Designing a nanobody against a Hymenobacter HPt domain

A methionine on a helix of the HPt domain-containing protein from Hymenobacter coccineus marks this site, with the starting nanobody's side chains gathered around it. No binder here has been made or tested; structures and binding effects alike are computed.

Target: MARRAPSVAPPRPGPLYDLSAVRQMVGDNESFVRHLVGVFCTSTPPILEALRQALAQADWPALADAAHHLKSSLYGMGVAPLFDAIRELEACEAQSLTPARAAWLVGEITAVTAEVMASLAQAFPGV

Starting nanobody: DVQLQASGGGSVQAGGSLRLSCVASQNLDDFLVMGWYRQVPGSQRERVALITRTYTSLAGSVEGRFTISRDNAKNSIYLQMNNLKPEDSAVYYCRALGRESYWGQGTQVTVSS

Folding the sequences together gives this model.
Amino acid sequence: MARRAPSVAPPRPGPLYDLSAVRQMVGDNESFVRHLVGVFCTSTPPILEALRQALAQADWPALADAAHHLKSSLYGMGVAPLFDAIRELEACEAQSLTPARAAWLVGEITAVTAEVMASLAQAFPGV
Amino acid sequence: DVQLQASGGGSVQAGGSLRLSCVASQNLDDFLVMGWYRQVPGSQRERVALITRTYTSLAGSVEGRFTISRDNAKNSIYLQMNNLKPEDSAVYYCRALGRESYWGQGTQVTVSS
């Protein structure tokens, strides 16, 4: 079955998130940056649960709604790996996504967003 | 696709007040943060005030004199400017951060001594 993982997995290409746009807008106000990170980490898990439930119920309007709700946070926090995925999911009705494609997108969004939150928790302890 | 319309500038004597408005073409909850910047000719734009759904921040030079607010029903943010000084004279710009950084056109504020 699985063999022991190599000593180092290859690093991900590019950053998972990029706070440079936020920092350019807010300047050296670290408390403001920490506030935005905190809101992202507390507000995102309920939205991911809404995606999962909408998918399980084949509720396409609810799925698009939850994707729309998450989109502005992903964009503002610079989560570039998910920009196309979240747009595609938000447009699930207009683009007639198959259930399999929607499930794949929800899975990808969930996994990458969880990784982003874990990385932010390390970078901003106490949020 | 995103449009920000700033208004409310004008001329006022020192000590006076003005209220700037910025109307967005979409719901303000689509933006992570919004704010006001100002620019004097020959200088870079400087941050004046920022606002989110739950948080505001003002530049030290205007703290106590300016306030920033938002009204989601009107897709608008506002800058109330009191006790204006000649050094507040500038073109004021509305800005919003969503998918990209969006700027409104400027509105001129002129404070005469």

Numbering runs sequentially along each chain rather than by an antibody scheme. That methionine, target M25, meets binder V33, Y37, L50 and R95. Nearby, the binder's CDR2 loop surrounds target F32, while CDR3 reaches target A21, V22 and Y75. Every substitution is in the binder, and each mutant is built from and compared with the current lead, initially the starting nanobody.

Problem: Would you expect L32F/T54G/S57H/G98N to loosen this binder's hold?

Solution: Yes, the predicted hold loosens greatly. In CDR1, the phenylalanine gains target V22, S73 and M77 but leaves L36. In CDR2, H57 loses serine's hydrogen bond to target N29 and G54 no longer brushes target H35, while CDR3's N98 stays peripheral. Their separate costs are unknown.

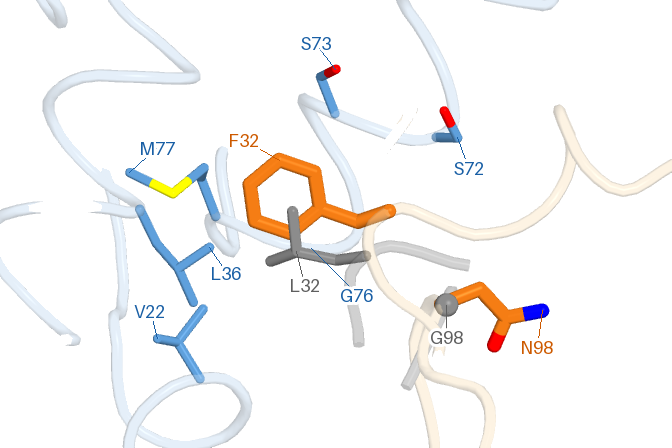
L32F/G98N near target V22, L36 and M77, with old side chains gray, new ones orange and target residues blue. Only one of the repeated predictions is pictured each time, with dashes for its possible hydrogen bonds; the text follows the consensus of the predictions, so the two can differ.

Problem: Can you say whether L97I/G98P raises binding?

Solution: It doesn't; it lowers predicted binding. In CDR3, I97 trades target V22 for M25 and G76, and P98 meets target S72 and Y75. However, binder R95 and R99 lose their packing, perhaps because the stiffer residues reshape the loop.

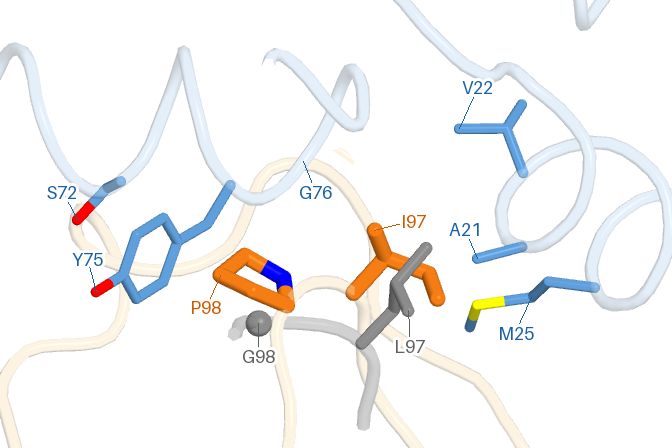
L97I/G98P near target A21, V22, M25 and Y75.

Problem: Does D30H/F31Y/L32S/G98Q cost us anything in binding?

Solution: Yes, much of the predicted binding is lost. No reliable pose emerges. Small, polar serine may fail to replace leucine against target L36 and G76, though any of these substitutions could contribute.

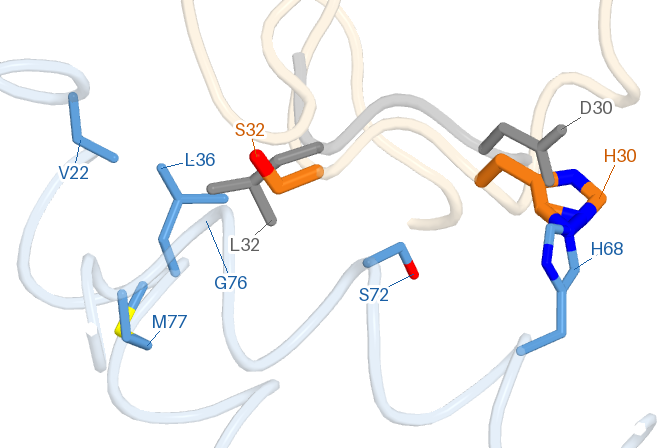
L32S and D30H near target L36, H68, S72 and G76.

Problem: Is binding preserved, improved, or reduced following F31V/S57T/R95K/R99K?

Solution: Reduced, in the prediction. Binder V31 still grazes target S72, and the CDR3 lysines keep the arginines' partners. Binder T57 stays against target F32 but loses the hydrogen bond to N29, a possible cause.

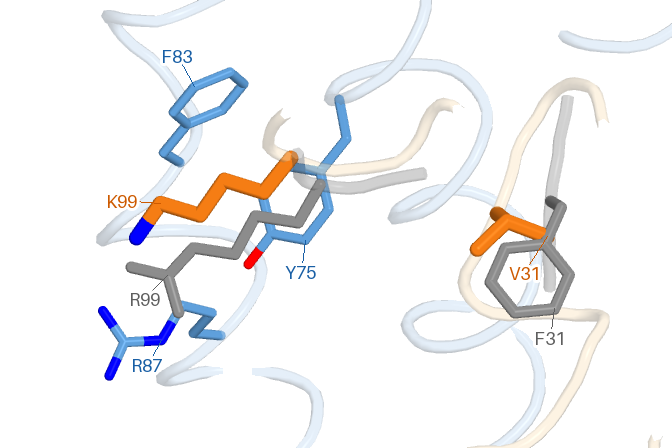
R99K and F31V with target Y75, F83 and R87.

Problem: Is L32F a good idea or a bad idea for binding?

Solution: A bad idea here; modelled binding drops. The ring keeps leucine's partners, target L36 and G76, and adds V22, S72, S73 and M77. This broader packing does not explain the decline.

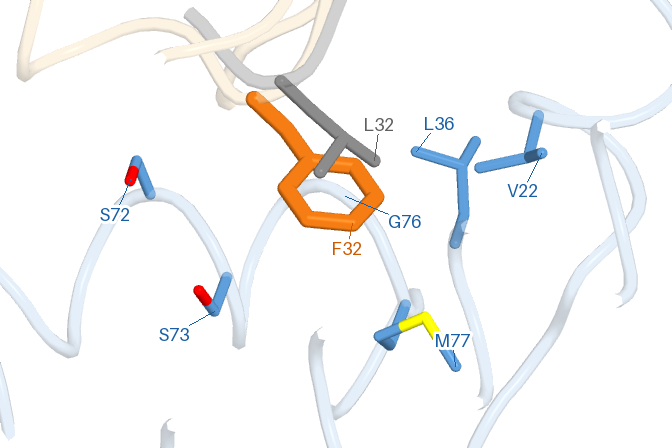
L32F among target V22, L36, S72, S73, G76 and M77.

Problem: What verdict describes the binding consequence of V33F/Y55D/T56S/S57P?

Solution: Decline, predicted to be steep. The mutant cannot be placed with confidence. Plausibly, phenylalanine crowds target M25, aspartate cannot replace tyrosine against target F32 and H35, or proline distorts CDR2.

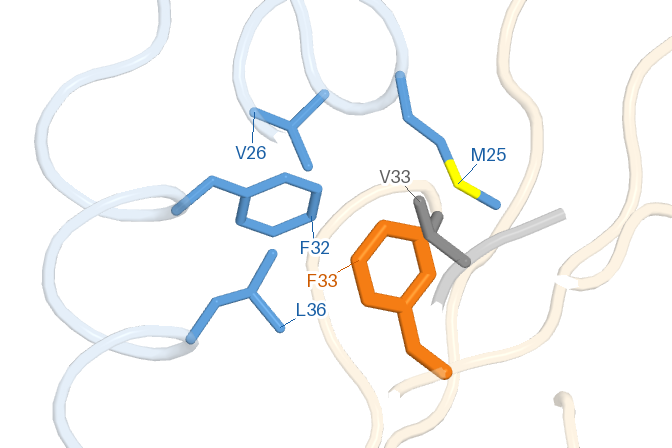
V33F with target M25, V26, F32 and L36.

Problem: Would you expect L32I/Y55F/S57D/L97R to loosen the hold?

Solution: Yes, the computed hold is far looser. The binding geometry is uncertain. Arginine would bring charge to target A21 and V22, and aspartate to target F32, probably a poor match for those nonpolar surfaces.

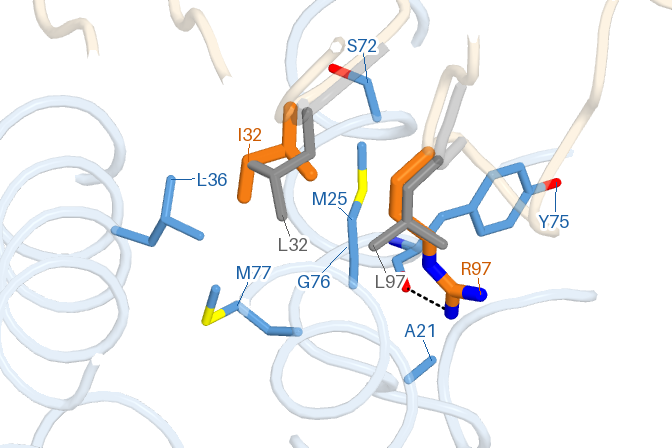
L32I and L97R near target A21, M25, L36 and G76.

Problem: Does V33L/G35K/T52V/R99Y raise binding?

Solution: It doesn't; predicted binding falls sharply. There is no trustworthy pose to explain why. One possibility is that lysine cannot fit where binder G35 lies close to target M25.

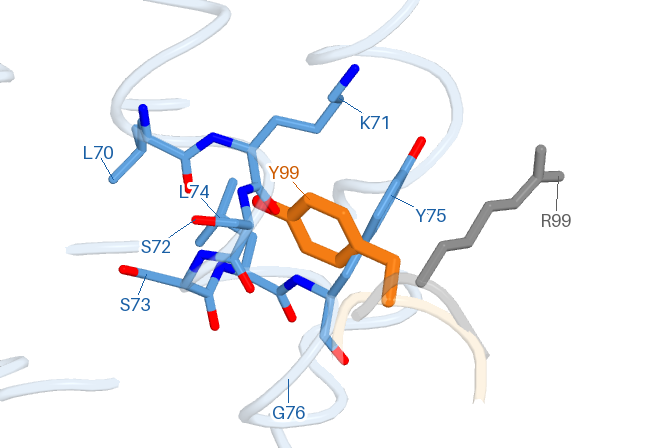
R99Y, with the mutant laid onto the earlier design's pose, near target K71, S72 and Y75.

Problem: Does D29E/R95T cost us anything?

Solution: Yes, predicted binding weakens. Binder E29 gains a backbone hydrogen bond to target S72, and T95 still touches target M25. But the pose shifts, and the cost may come from binder L50 leaving target M25 and V26 and framework R47 losing its bond to the V26 backbone.

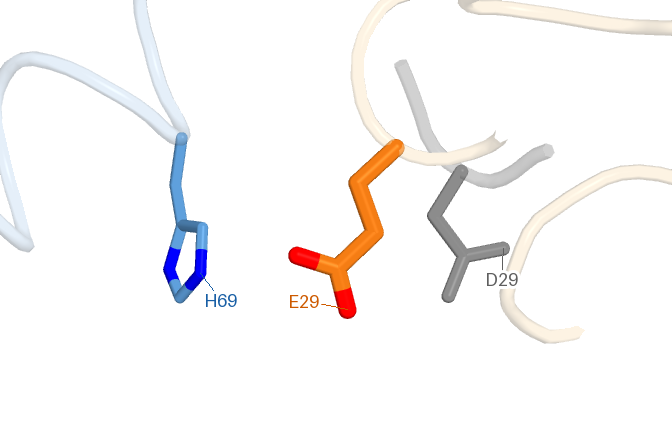
D29E with target H69.

Problem: Is binding preserved, improved, or reduced following Y55R?

Solution: Preserved, as modelled. Arginine lies against target F32 and H35 as tyrosine does, and adds a hydrogen bond to target S31. Its long side chain apparently stands in for the ring. The starting nanobody remains the current lead.

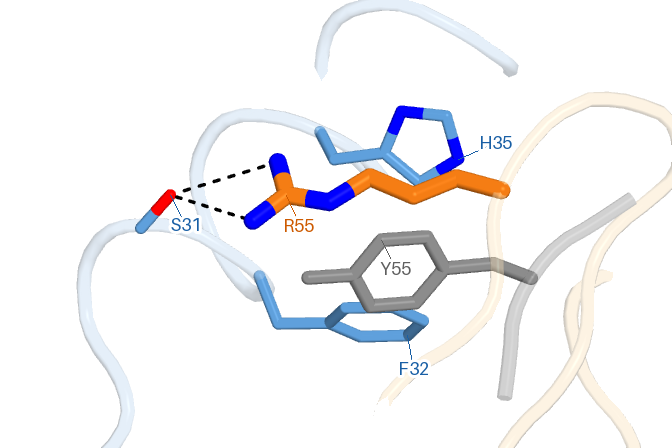
Y55R beside target S31, F32 and H35.

Problem: D29E/L32F/V33L/Y55R: good idea or bad idea?

Solution: Good idea; predicted affinity rises. Binder E29 hydrogen-bonds to target H69 and S72, and the phenylalanine adds target V22, S73 and M77 to leucine's contacts. Binder L33 and R55 keep their predecessors' partners. Since L32F alone hurts and Y55R alone is neutral, the substitutions may depend on one another. All four pass into the current lead.

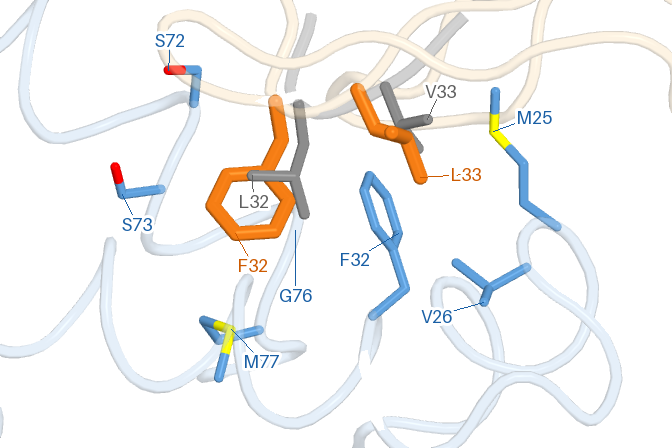
L32F and V33L near target M25, F32, S73 and M77.

Problem: What does T52S do to binding?

Solution: Improvement, by prediction. Without threonine's methyl group, this CDR2 residue eases off target F32, only grazing it and L36. The extra room may let the binder settle: its T54 gains a hydrogen bond to target H35, and its R99 a salt bridge to target D84. T52S is kept.

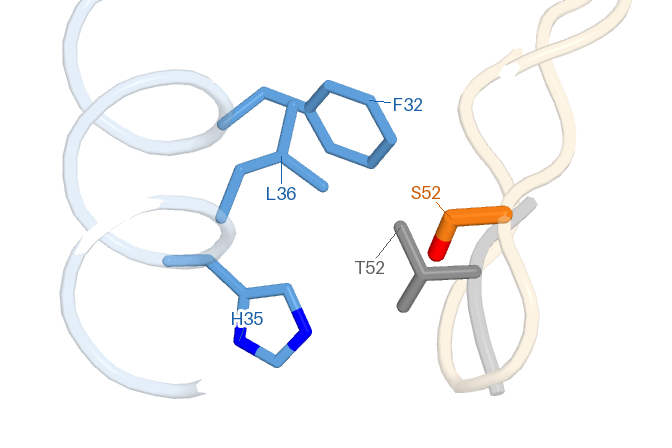
T52S beside target F32, H35 and L36.

Problem: Would you expect F31I to loosen the hold?

Solution: No, the modelled hold is about the same. Either side chain merely brushes target S72. New contacts from binder D30 to target H68, H69 and S72 may offset losses at binder E29 and F32. F31I is not kept.

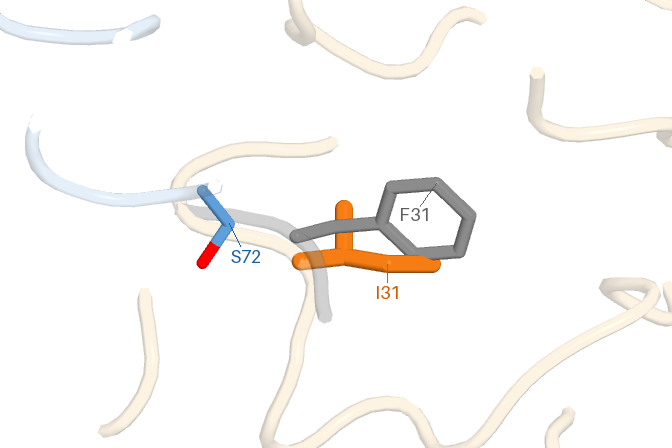
F31I near target S72, with the old binder laid onto the new pose.

Problem: Can you say whether L50I/S101T raises binding?

Solution: It does, in the prediction. In CDR2, I50 keeps target M25 but releases V26 and F32, while CDR3's T101 newly skims target A21. Binder L33 gains target V22 and L36, suggesting better nonpolar packing. Neither substitution is tried alone, and both join the current lead.

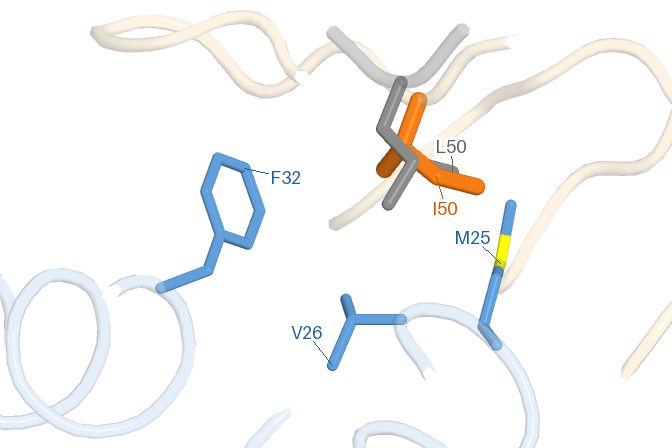
L50I beside target M25, V26 and F32.

Problem: Does E29M/L33I/S52N/G98D cost us anything?

Solution: Yes, the predicted loss is large. Binder I33 keeps leucine's partners, N52 adds target L36 and H35, and D98 stays marginal. However, methionine gives up glutamate's hydrogen bonds to target H68 and S72, and binder D30 loses its salt bridge to target K71. These polar losses may outweigh the gains.

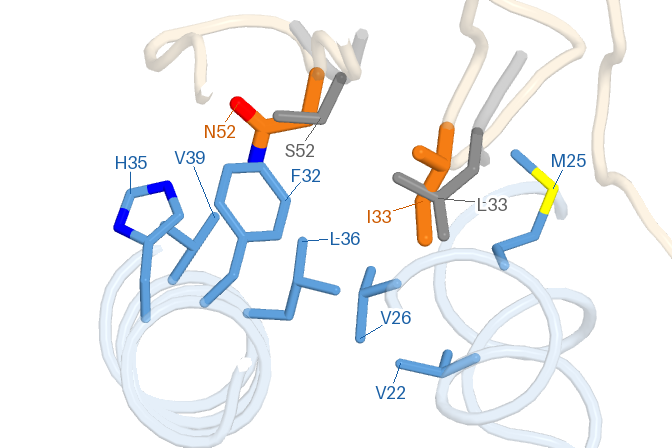
L33I and S52N near target M25, F32, H35 and L36.

Problem: Is binding preserved, improved, or reduced following R99L?

Solution: Greatly reduced, as computed. Leucine keeps target Y75 but loses F83 and the salt bridge to D84, and some CDR1 contacts disappear too. Arginine's reach and charge seem worth any repulsion from nearby target R87.

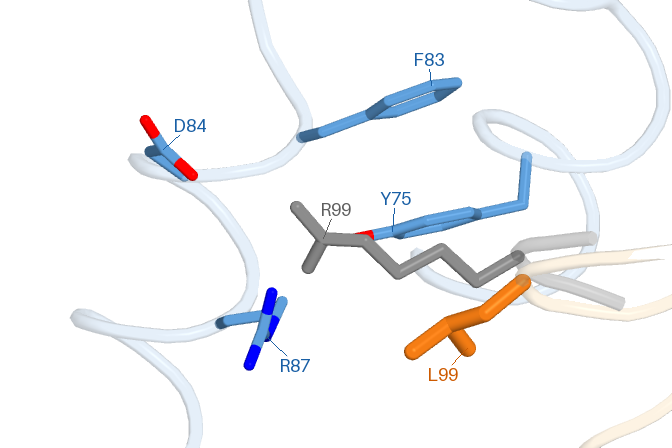
R99L with target Y75, F83, D84 and R87.

The best design carries D29E/L32F/V33L/L50I/T52S/Y55R/S101T. Its interface is confidently modelled, and it is predicted to bind far better than the start.

Final nanobody: DVQLQASGGGSVQAGGSLRLSCVASQNLEDFFLMGWYRQVPGSQRERVAIISRTRTSLAGSVEGRFTISRDNAKNSIYLQMNNLKPEDSAVYYCRALGRETYWGQGTQVTVSS

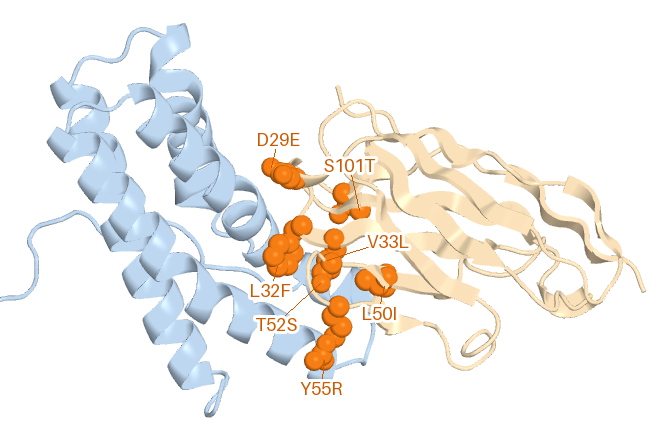
The final complex, with the target pale blue, the binder pale orange and the substituted side chains as orange spheres.

The predictions favor a nonpolar centre, with binder F32, L33, I50 and L97 together covering target A21, V22, M25, L36 and M77, while framework Y37 and R47 hydrogen-bond to the backbone around target M25. Beside target F32, they favor small serines at binder 52 and 57, the latter bonding to target N29, and a large side chain such as arginine or tyrosine at binder 55.

At the rim they favor polar partners: binder E29 for target H68 and S72, binder D30 for target K71, binder T54 for target H35, and especially binder R99 for target D84. They argue against leucine at binder 99 and, less certainly, against loop prolines or new charges in the centre. Avoid judging by added contact alone, since phenylalanine at binder 32 lowers predicted binding by itself yet belongs to the best combination.